Substitutions in a minibinder against an ArpU family transcriptional regulator

The binder covers a largely helical surface of an ArpU family transcriptional regulator from Lactobacillus. The surface is rich in lysine and arginine, interspersed with polar and nonpolar side chains that include a tryptophan. All structures and effects on binding described here come from computation, and none has been measured.

Target sequence: MSLLFPEINKKRTLENVSGFFKKDLPRLLLMSGRNLTDLSSPKLSAAPGSSNFGNSNEDKLINGIDAEAMVEAVYDSIHHCSHPSQIILIELFVKRKSWQDVKPMVYSEQYKFSYLRRQAMFDFANSFDYWQKVHHCQPIISLTDFS

Starting binder, 94 residues: MTIKEIAEKLSKAKSKDELLEIMKEVVKEKKIDPDKMNSDLNELIAELKKSDNEYAVDLAYDLESFQDHKKKKYGKDYEVTQDQLQSFVNTMLQ

Predicted starting complex, target first:
Amino acid sequence: MSLLFPEINKKRTLENVSGFFKKDLPRLLLMSGRNLTDLSSPKLSAAPGSSNFGNSNEDKLINGIDAEAMVEAVYDSIHHCSHPSQIILIELFVKRKSWQDVKPMVYSEQYKFSYLRRQAMFDFANSFDYWQKVHHCQPIISLTDFS
Amino acid sequence: MTIKEIAEKLSKAKSKDELLEIMKEVVKEKKIDPDKMNSDLNELIAELKKSDNEYAVDLAYDLESFQDHKKKKYGKDYEVTQDQLQSFVNTMLQ
Repeated sequence: MSLLFPEINKKRTLENVSGFFKKDLPRLLLMSGRNLTDLSSPKLSAAPGSSNFGNSNEDKLINGIDAEAMVEAVYDSIHHCSHPSQIILIELFVKRKSWQDVKPMVYSEQYKFSYLRRQAMFDFANSFDYWQKVHHCQPIISLTDFS
Repeated sequence: MTIKEIAEKLSKAKSKDELLEIMKEVVKEKKIDPDKMNSDLNELIAELKKSDNEYAVDLAYDLESFQDHKKKKYGKDYEVTQDQLQSFVNTMLQ
């Protein structure tokens, strides 16, 4: 047992990640004026026509959510994962390509695709905690579950 | 055989290959009803996510991904066909 990294509830964390990509992320993209291809780009450009000058931080919030900051955190979380995790997160979860099309993109002699997919989901959940803080997300949500 | 009974049988599999062979037979025998395919699949996925068997949980997310892809391609109300489900399970066995 690691004293630095407590045990996660794997089933709840998988549910949280799956729900986030399936339900929350599409809405966040719409709220921020971005699309799916922004998340797969080598660079995340600044939001079109955006300027926060002259407005309070509360003016960025829609229903208490800073969607742009959250999308930036998602982008950084994905792109700072290992290469196999990054591919799975983008191709399977963001783009929703078929299992058959994504499996050959992540070759491993040692690990089955389902294992790599599971690890990508955990990697995202852990990475997302940090990047939300970097981007000053409002709210900050945790996809990891320790119960 | 109910969907819960199918999930229990899958949860008793001792390997990924055994689990997938059980699933292949379940699909072949139409125990997941082709006339209400999405409803039965949704129930099966929910039950498998509760399993203590890691291979059953993996199957739940793989089936969910498969279903989500079909809905993205053909529309949110698209019903997965018997042949599509059988083909998917056969591919997982490879």

Binder helix 4 supplies most of the starting interface. The end of helix 3 and the following loop meet target Lys11, while helix 5 lies against target Trp99 and Gln100. Each variant is made from the running best, initially the starting design, and compared with it.

D68N, in helix 4, greatly reduces predicted binding. Binder Asp68 forms a salt bridge with target Lys22, whereas the variant cannot be placed reliably on the target. Asparagine has a similar shape but no charge, so the lost attraction may matter in this background.

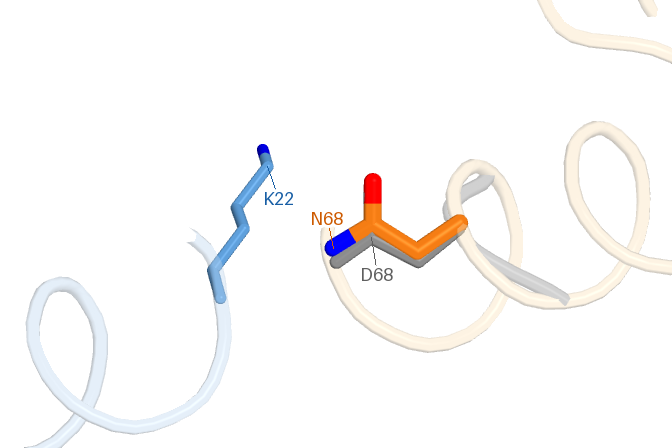
D68N laid onto the earlier design's pose, with the old side chain gray, the new one orange and target Lys22 blue. The close-ups each come from a single predicted structure, whose polar contacts are dashed; the description keeps to bonds found in a majority of the models.

Predicted binding is also sharply reduced by Y61F. Binder Tyr61, in helix 4, rests against target Leu14, Arg117 and Met121 and hydrogen-bonds to the backbone of Glu15. The variant has no dependable pose. Phenylalanine retains the ring and lacks only the hydroxyl, which suggests that this hydrogen bond is important.

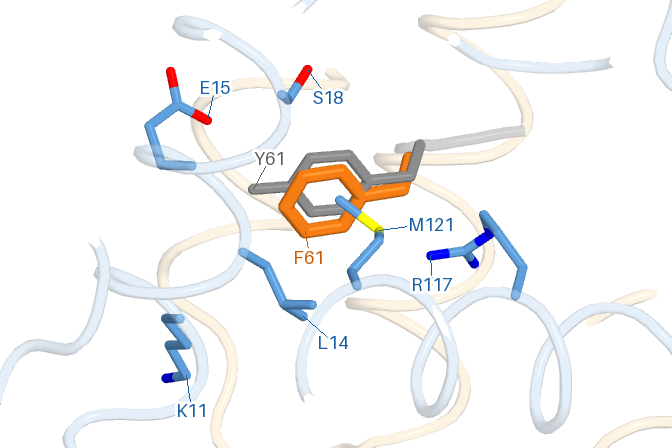
Y61F with target Lys11, Leu14, Glu15, Ser18, Arg117 and Met121.

With D52W, in the loop after helix 3, predicted binding is strongly reduced. Binder Asp52 pairs with the charge of target Lys11. Tryptophan replaces that small acid with a large neutral ring system, and the binder's placement becomes uncertain.

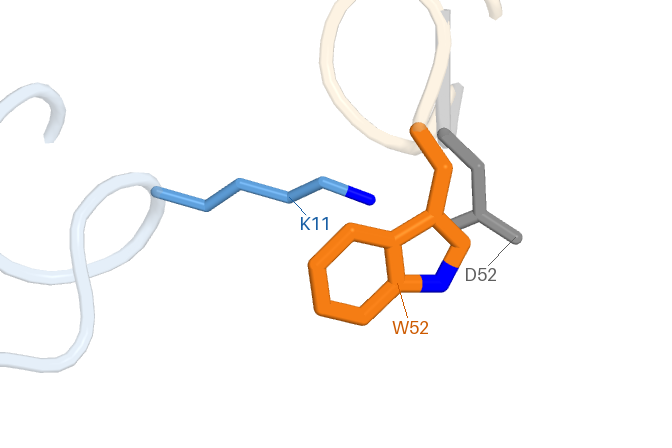
D52W laid onto the earlier design's pose, beside target Lys11.

D52Y likewise leaves predicted binding much reduced. Tyrosine offers a hydroxyl but cannot reproduce the salt bridge to target Lys11, and no reliable complex emerges. Both variants at this position remove charge and add bulk, so either change could be responsible.

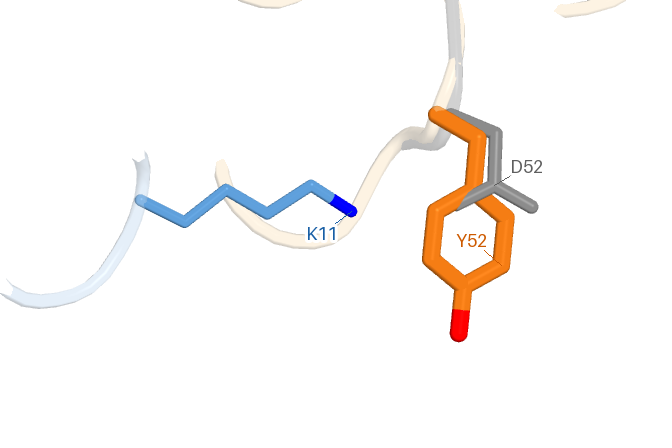
D52Y laid onto the earlier design's pose, beside target Lys11.

The neighbouring substitution S51R greatly reduces predicted binding. Binder Ser51 hydrogen-bonds through its backbone to target Lys11, and the variant's contacts cannot be assigned. Arginine could make the same backbone bond in principle, but may disturb the loop or repel the lysine.

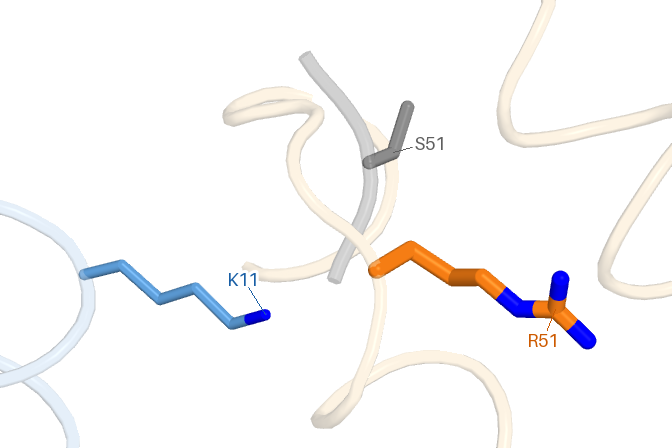
S51R with target Lys11.

Predicted binding is improved by K71E, in helix 4. Binder Lys71 has no consistent target contact, while Glu71 just grazes target Lys22. Elsewhere, binder Lys72 gains a hydrogen bond to the backbone of target Lys95, and binder Glu64 loses its salt bridge to target Lys22. The charge reversal plausibly suits this basic surface even with little direct contact. This variant becomes the running best.

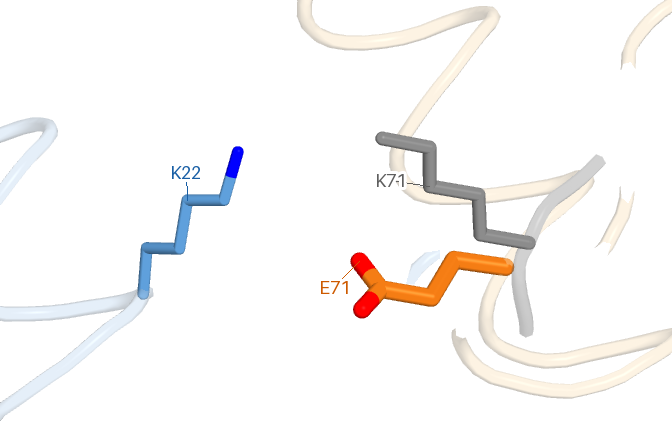
K71E with target Lys22.

D68N, now made alongside K71E, improves predicted binding. The packing and salt bridge of binder Asp68 with target Lys22 give way to a hydrogen bond from Asn68, and binder Glu71 takes up a salt bridge with that lysine. Binder Ser65 gains contact with target Leu92, although binder Lys16 loses its hydrogen bond to target Ser114 and binder Asp62 its contacts with target Trp99. Glu71 probably supplies the charge that was missing when D68N stood alone. Both substitutions are carried forward.

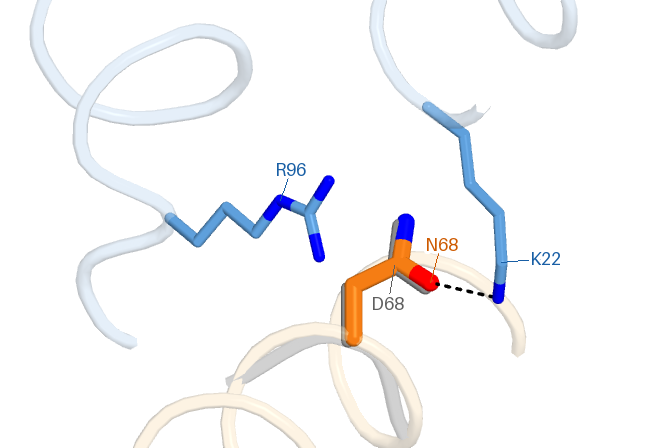
D68N with target Lys22 and Arg96.

Y61P reduces predicted binding severely. Proline cannot reproduce the tyrosine's packing against target Leu14, Arg117 and Met121 or its bond to the Glu15 backbone. It may also distort helix 4, and the variant has no well-defined pose.

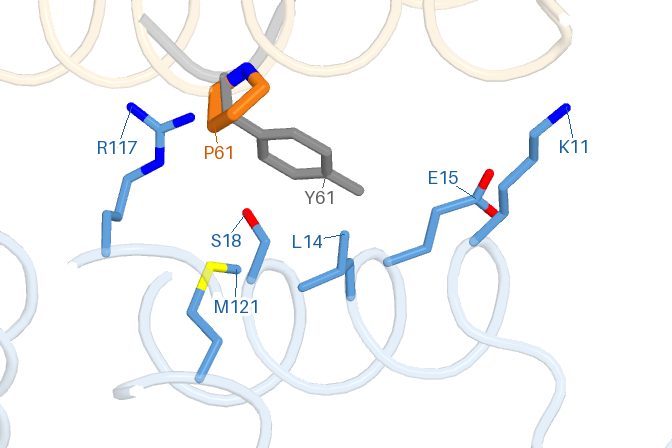
Y61P laid onto the earlier design's pose, with target Lys11, Leu14, Glu15, Ser18, Arg117 and Met121.

After K72A, in helix 4, predicted binding is essentially unchanged. Binder Lys72 lies against target Lys95 and Arg96, while alanine reaches only Arg96. Binder Lys49 gains contact with target Glu15, but binder Asp62 loses its salt bridge to target Arg117 and binder Thr91 its contact with target Trp99. The long side chain appears dispensable, though the running best retains it.

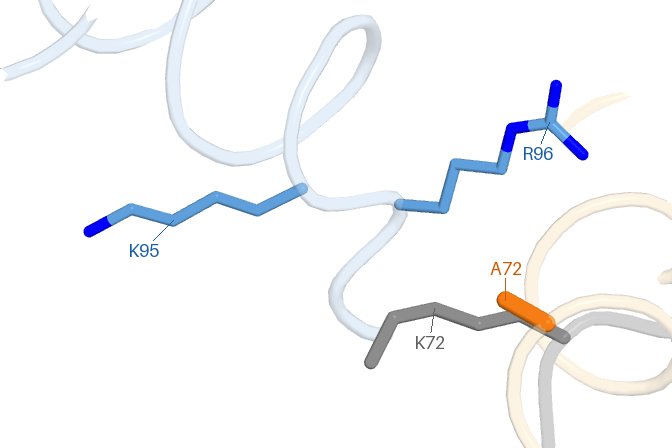
K72A with target Lys95 and Arg96.

Predicted binding is greatly reduced by D58E, also in helix 4. Binder Asp58 forms salt bridges with target Arg117 and Arg118, makes a backbone hydrogen bond to Arg117, and both touches and hydrogen-bonds to target Ser114. Glutamate keeps the charge, yet yields no reliable pose. Its extra methylene probably moves the carboxylate out of a closely fitted network.

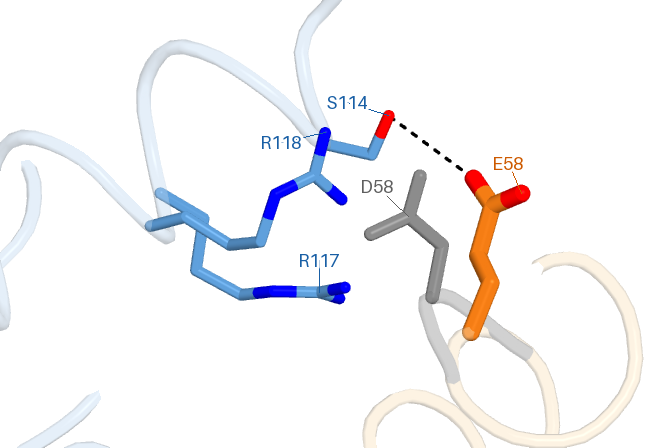
D58E with target Ser114, Arg117 and Arg118.

H69Q reduces predicted binding. From helix 4, both histidine and glutamine lie against target Lys97 and Ser98, but only histidine hydrogen-bonds to the backbone of target Arg96. Contacts of binder Ser65 with target Leu92 and binder Thr91 with target Trp99 also disappear. The rigid imidazole may present its donor to this loop better than a flexible amide does.

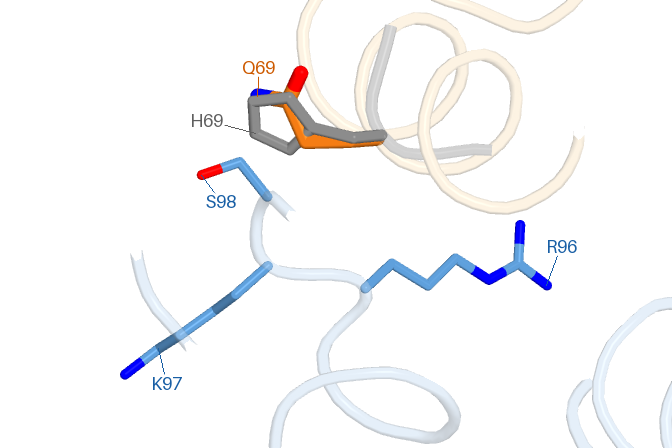
H69Q with target Arg96, Lys97 and Ser98.

With Y61Q, predicted binding is sharply reduced. The variant cannot be positioned with confidence. Glutamine can donate a hydrogen bond, but probably lacks both the reach to the target Glu15 backbone and the broad face that tyrosine presents to target Leu14, Arg117 and Met121.

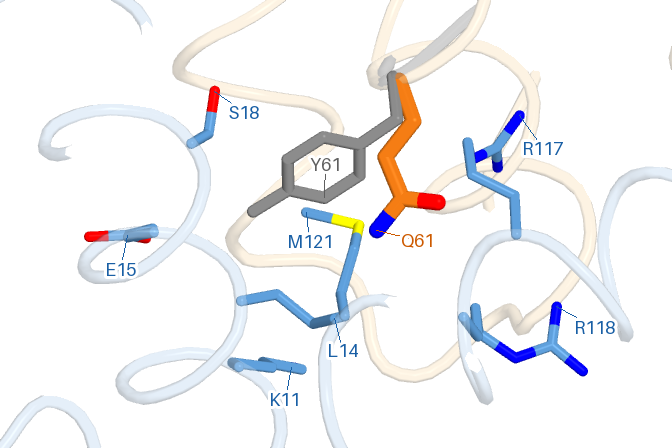
Y61Q laid onto the earlier design's pose, with target Lys11, Leu14, Glu15, Ser18, Arg117, Arg118 and Met121.

F88K, in helix 5, strongly reduces predicted binding. Binder Phe88 sits against target Trp99, whereas the lysine variant has no trustworthy placement. Exchanging an aromatic ring for a positive charge likely weakens this nonpolar patch and may add repulsion from the basic target.

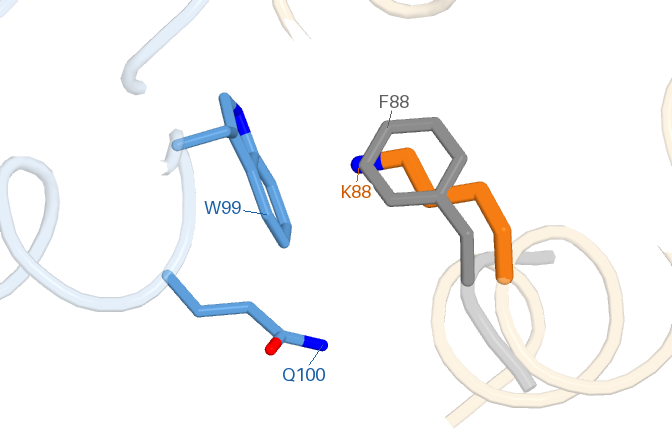
F88K with target Trp99 and Gln100.

Y61R leaves predicted binding greatly reduced, with no settled pose. Arginine has length and hydrogen-bond donors, but would put a positive charge where tyrosine meets target Leu14, Met121 and the positive Arg117. Together, the variants here suggest that both ring and hydroxyl are needed.

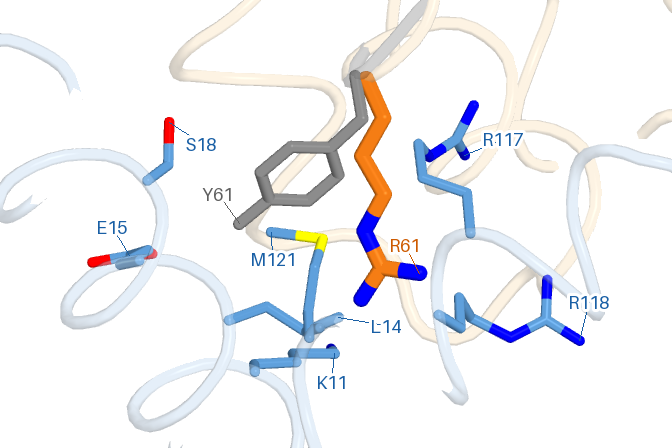
Y61R laid onto the earlier design's pose, with target Lys11, Leu14, Glu15, Ser18, Arg117, Arg118 and Met121.

Predicted binding is about the same with T91E, in helix 5. Binder Thr91 touches target Trp99 and Gln100. Glutamate keeps the Gln100 contact and adds a hydrogen bond to it, but leaves Trp99, while binder Ser65 loses contact with target Leu92. These changes may offset one another, and the substitution is not retained.

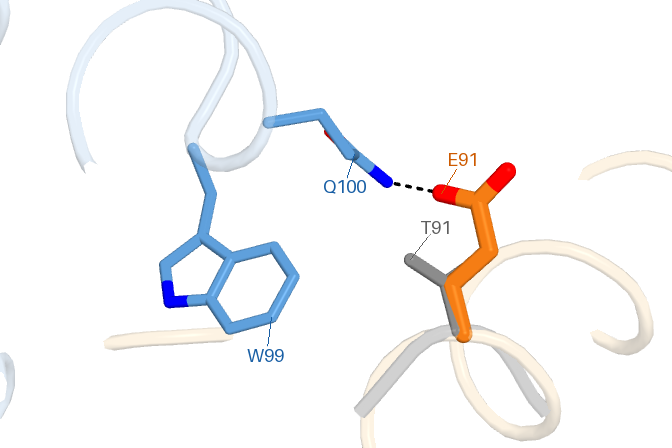
T91E with target Trp99 and Gln100.

K16M, in helix 2, improves predicted binding. Lysine and methionine both only brush target Ser114, so direct contact does not explain the result. Binder Asp17 gains a salt bridge to target Lys112, and binder Tyr61 gains packing against target Glu15 and Ser18. Removing a positive charge may ease the approach of helix 2 to the target. K16M joins the running best.

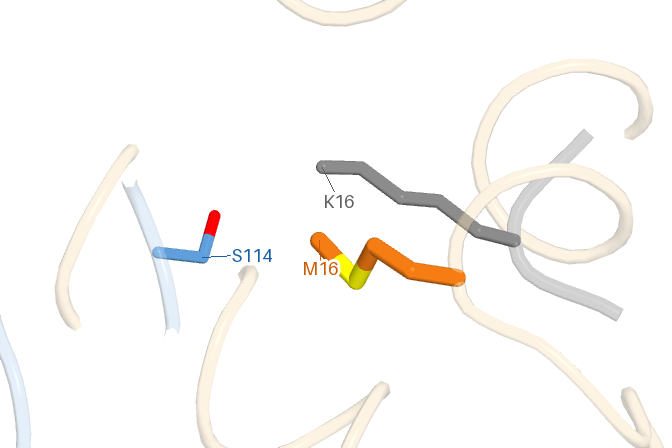
K16M with target Ser114.

With K49E, in helix 3, predicted binding is greatly reduced. Binder Lys49 forms a salt bridge with target Glu15 in the running best, and the variant gives no reliable complex. The likely cause is that the reversal sets one acid against another.

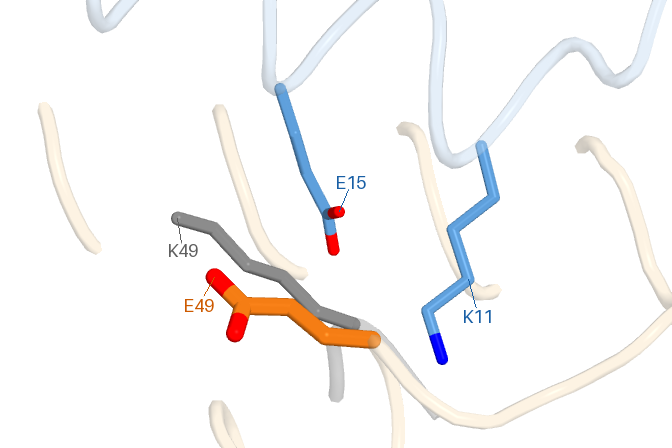
K49E with target Lys11 and Glu15.

K50I, also in helix 3, leaves predicted binding effectively unchanged. Both residues hydrogen-bond to target Lys11 through the binder backbone, which may explain why such different side chains are tolerated. The running best keeps Lys50.

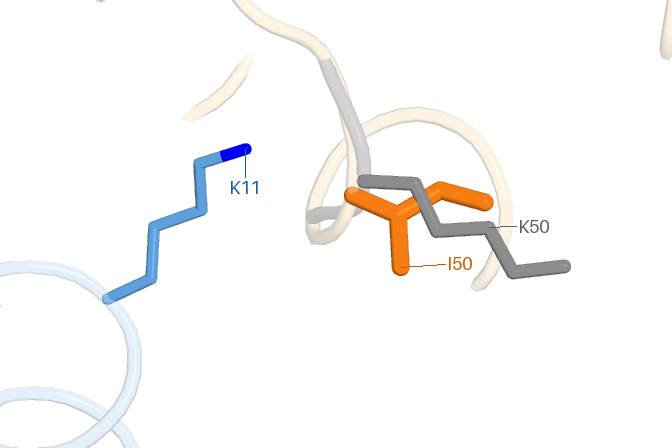
K50I with target Lys11.

The best design overall combines K16M, D68N and K71E. Its predicted binding is greatly improved over the start, and its interface is modelled with confidence.

Final binder: MTIKEIAEKLSKAKSMDELLEIMKEVVKEKKIDPDKMNSDLNELIAELKKSDNEYAVDLAYDLESFQNHKEKKYGKDYEVTQDQLQSFVNTMLQ

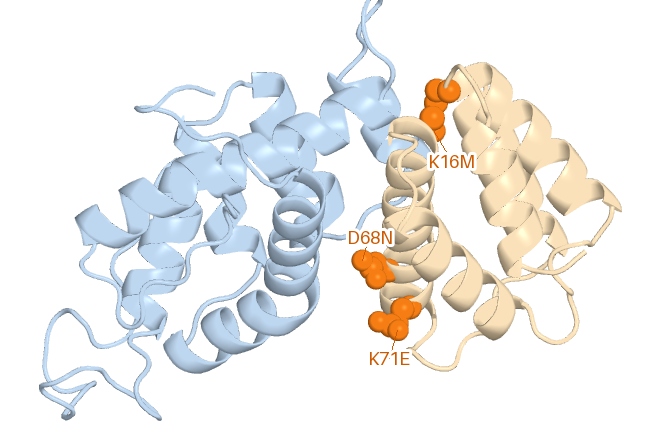
The whole final complex, with the target pale blue, the binder pale orange and the side chains of K16M, D68N and K71E as orange spheres.

Against this target, the predictions favor an interface centred on binder helix 4. Position 61 calls for tyrosine, whose ring lies against target Leu14, Glu15 and Ser18 in the final model and whose hydroxyl can bond to the Glu15 backbone. Position 58 prefers the short acid aspartate beside target Arg117 and Arg118, and position 69 prefers histidine to glutamine against the target loop from Arg96 to Ser98. On the flanks, the predictions favor aromatic Phe88 against target Trp99 and retention of the small loop residues Ser51 and Asp52 near target Lys11, although the Asp52 salt bridge is absent from the final model.

The preferred charge depends on the local partner. The predictions favor methionine over lysine at binder position 16 and glutamate over lysine at 71, with neutral Asn68 facing target Lys22 only once Glu71 is present. Binder position 49, opposite target Glu15, is better left as lysine, while positions 50, 72 and 91 tolerate the substitutions tried. The changes to avoid, as modelled, are replacing Tyr61, lengthening Asp58, placing bulky residues at 51 or 52, and introducing lysine at 88 or an acid at 49.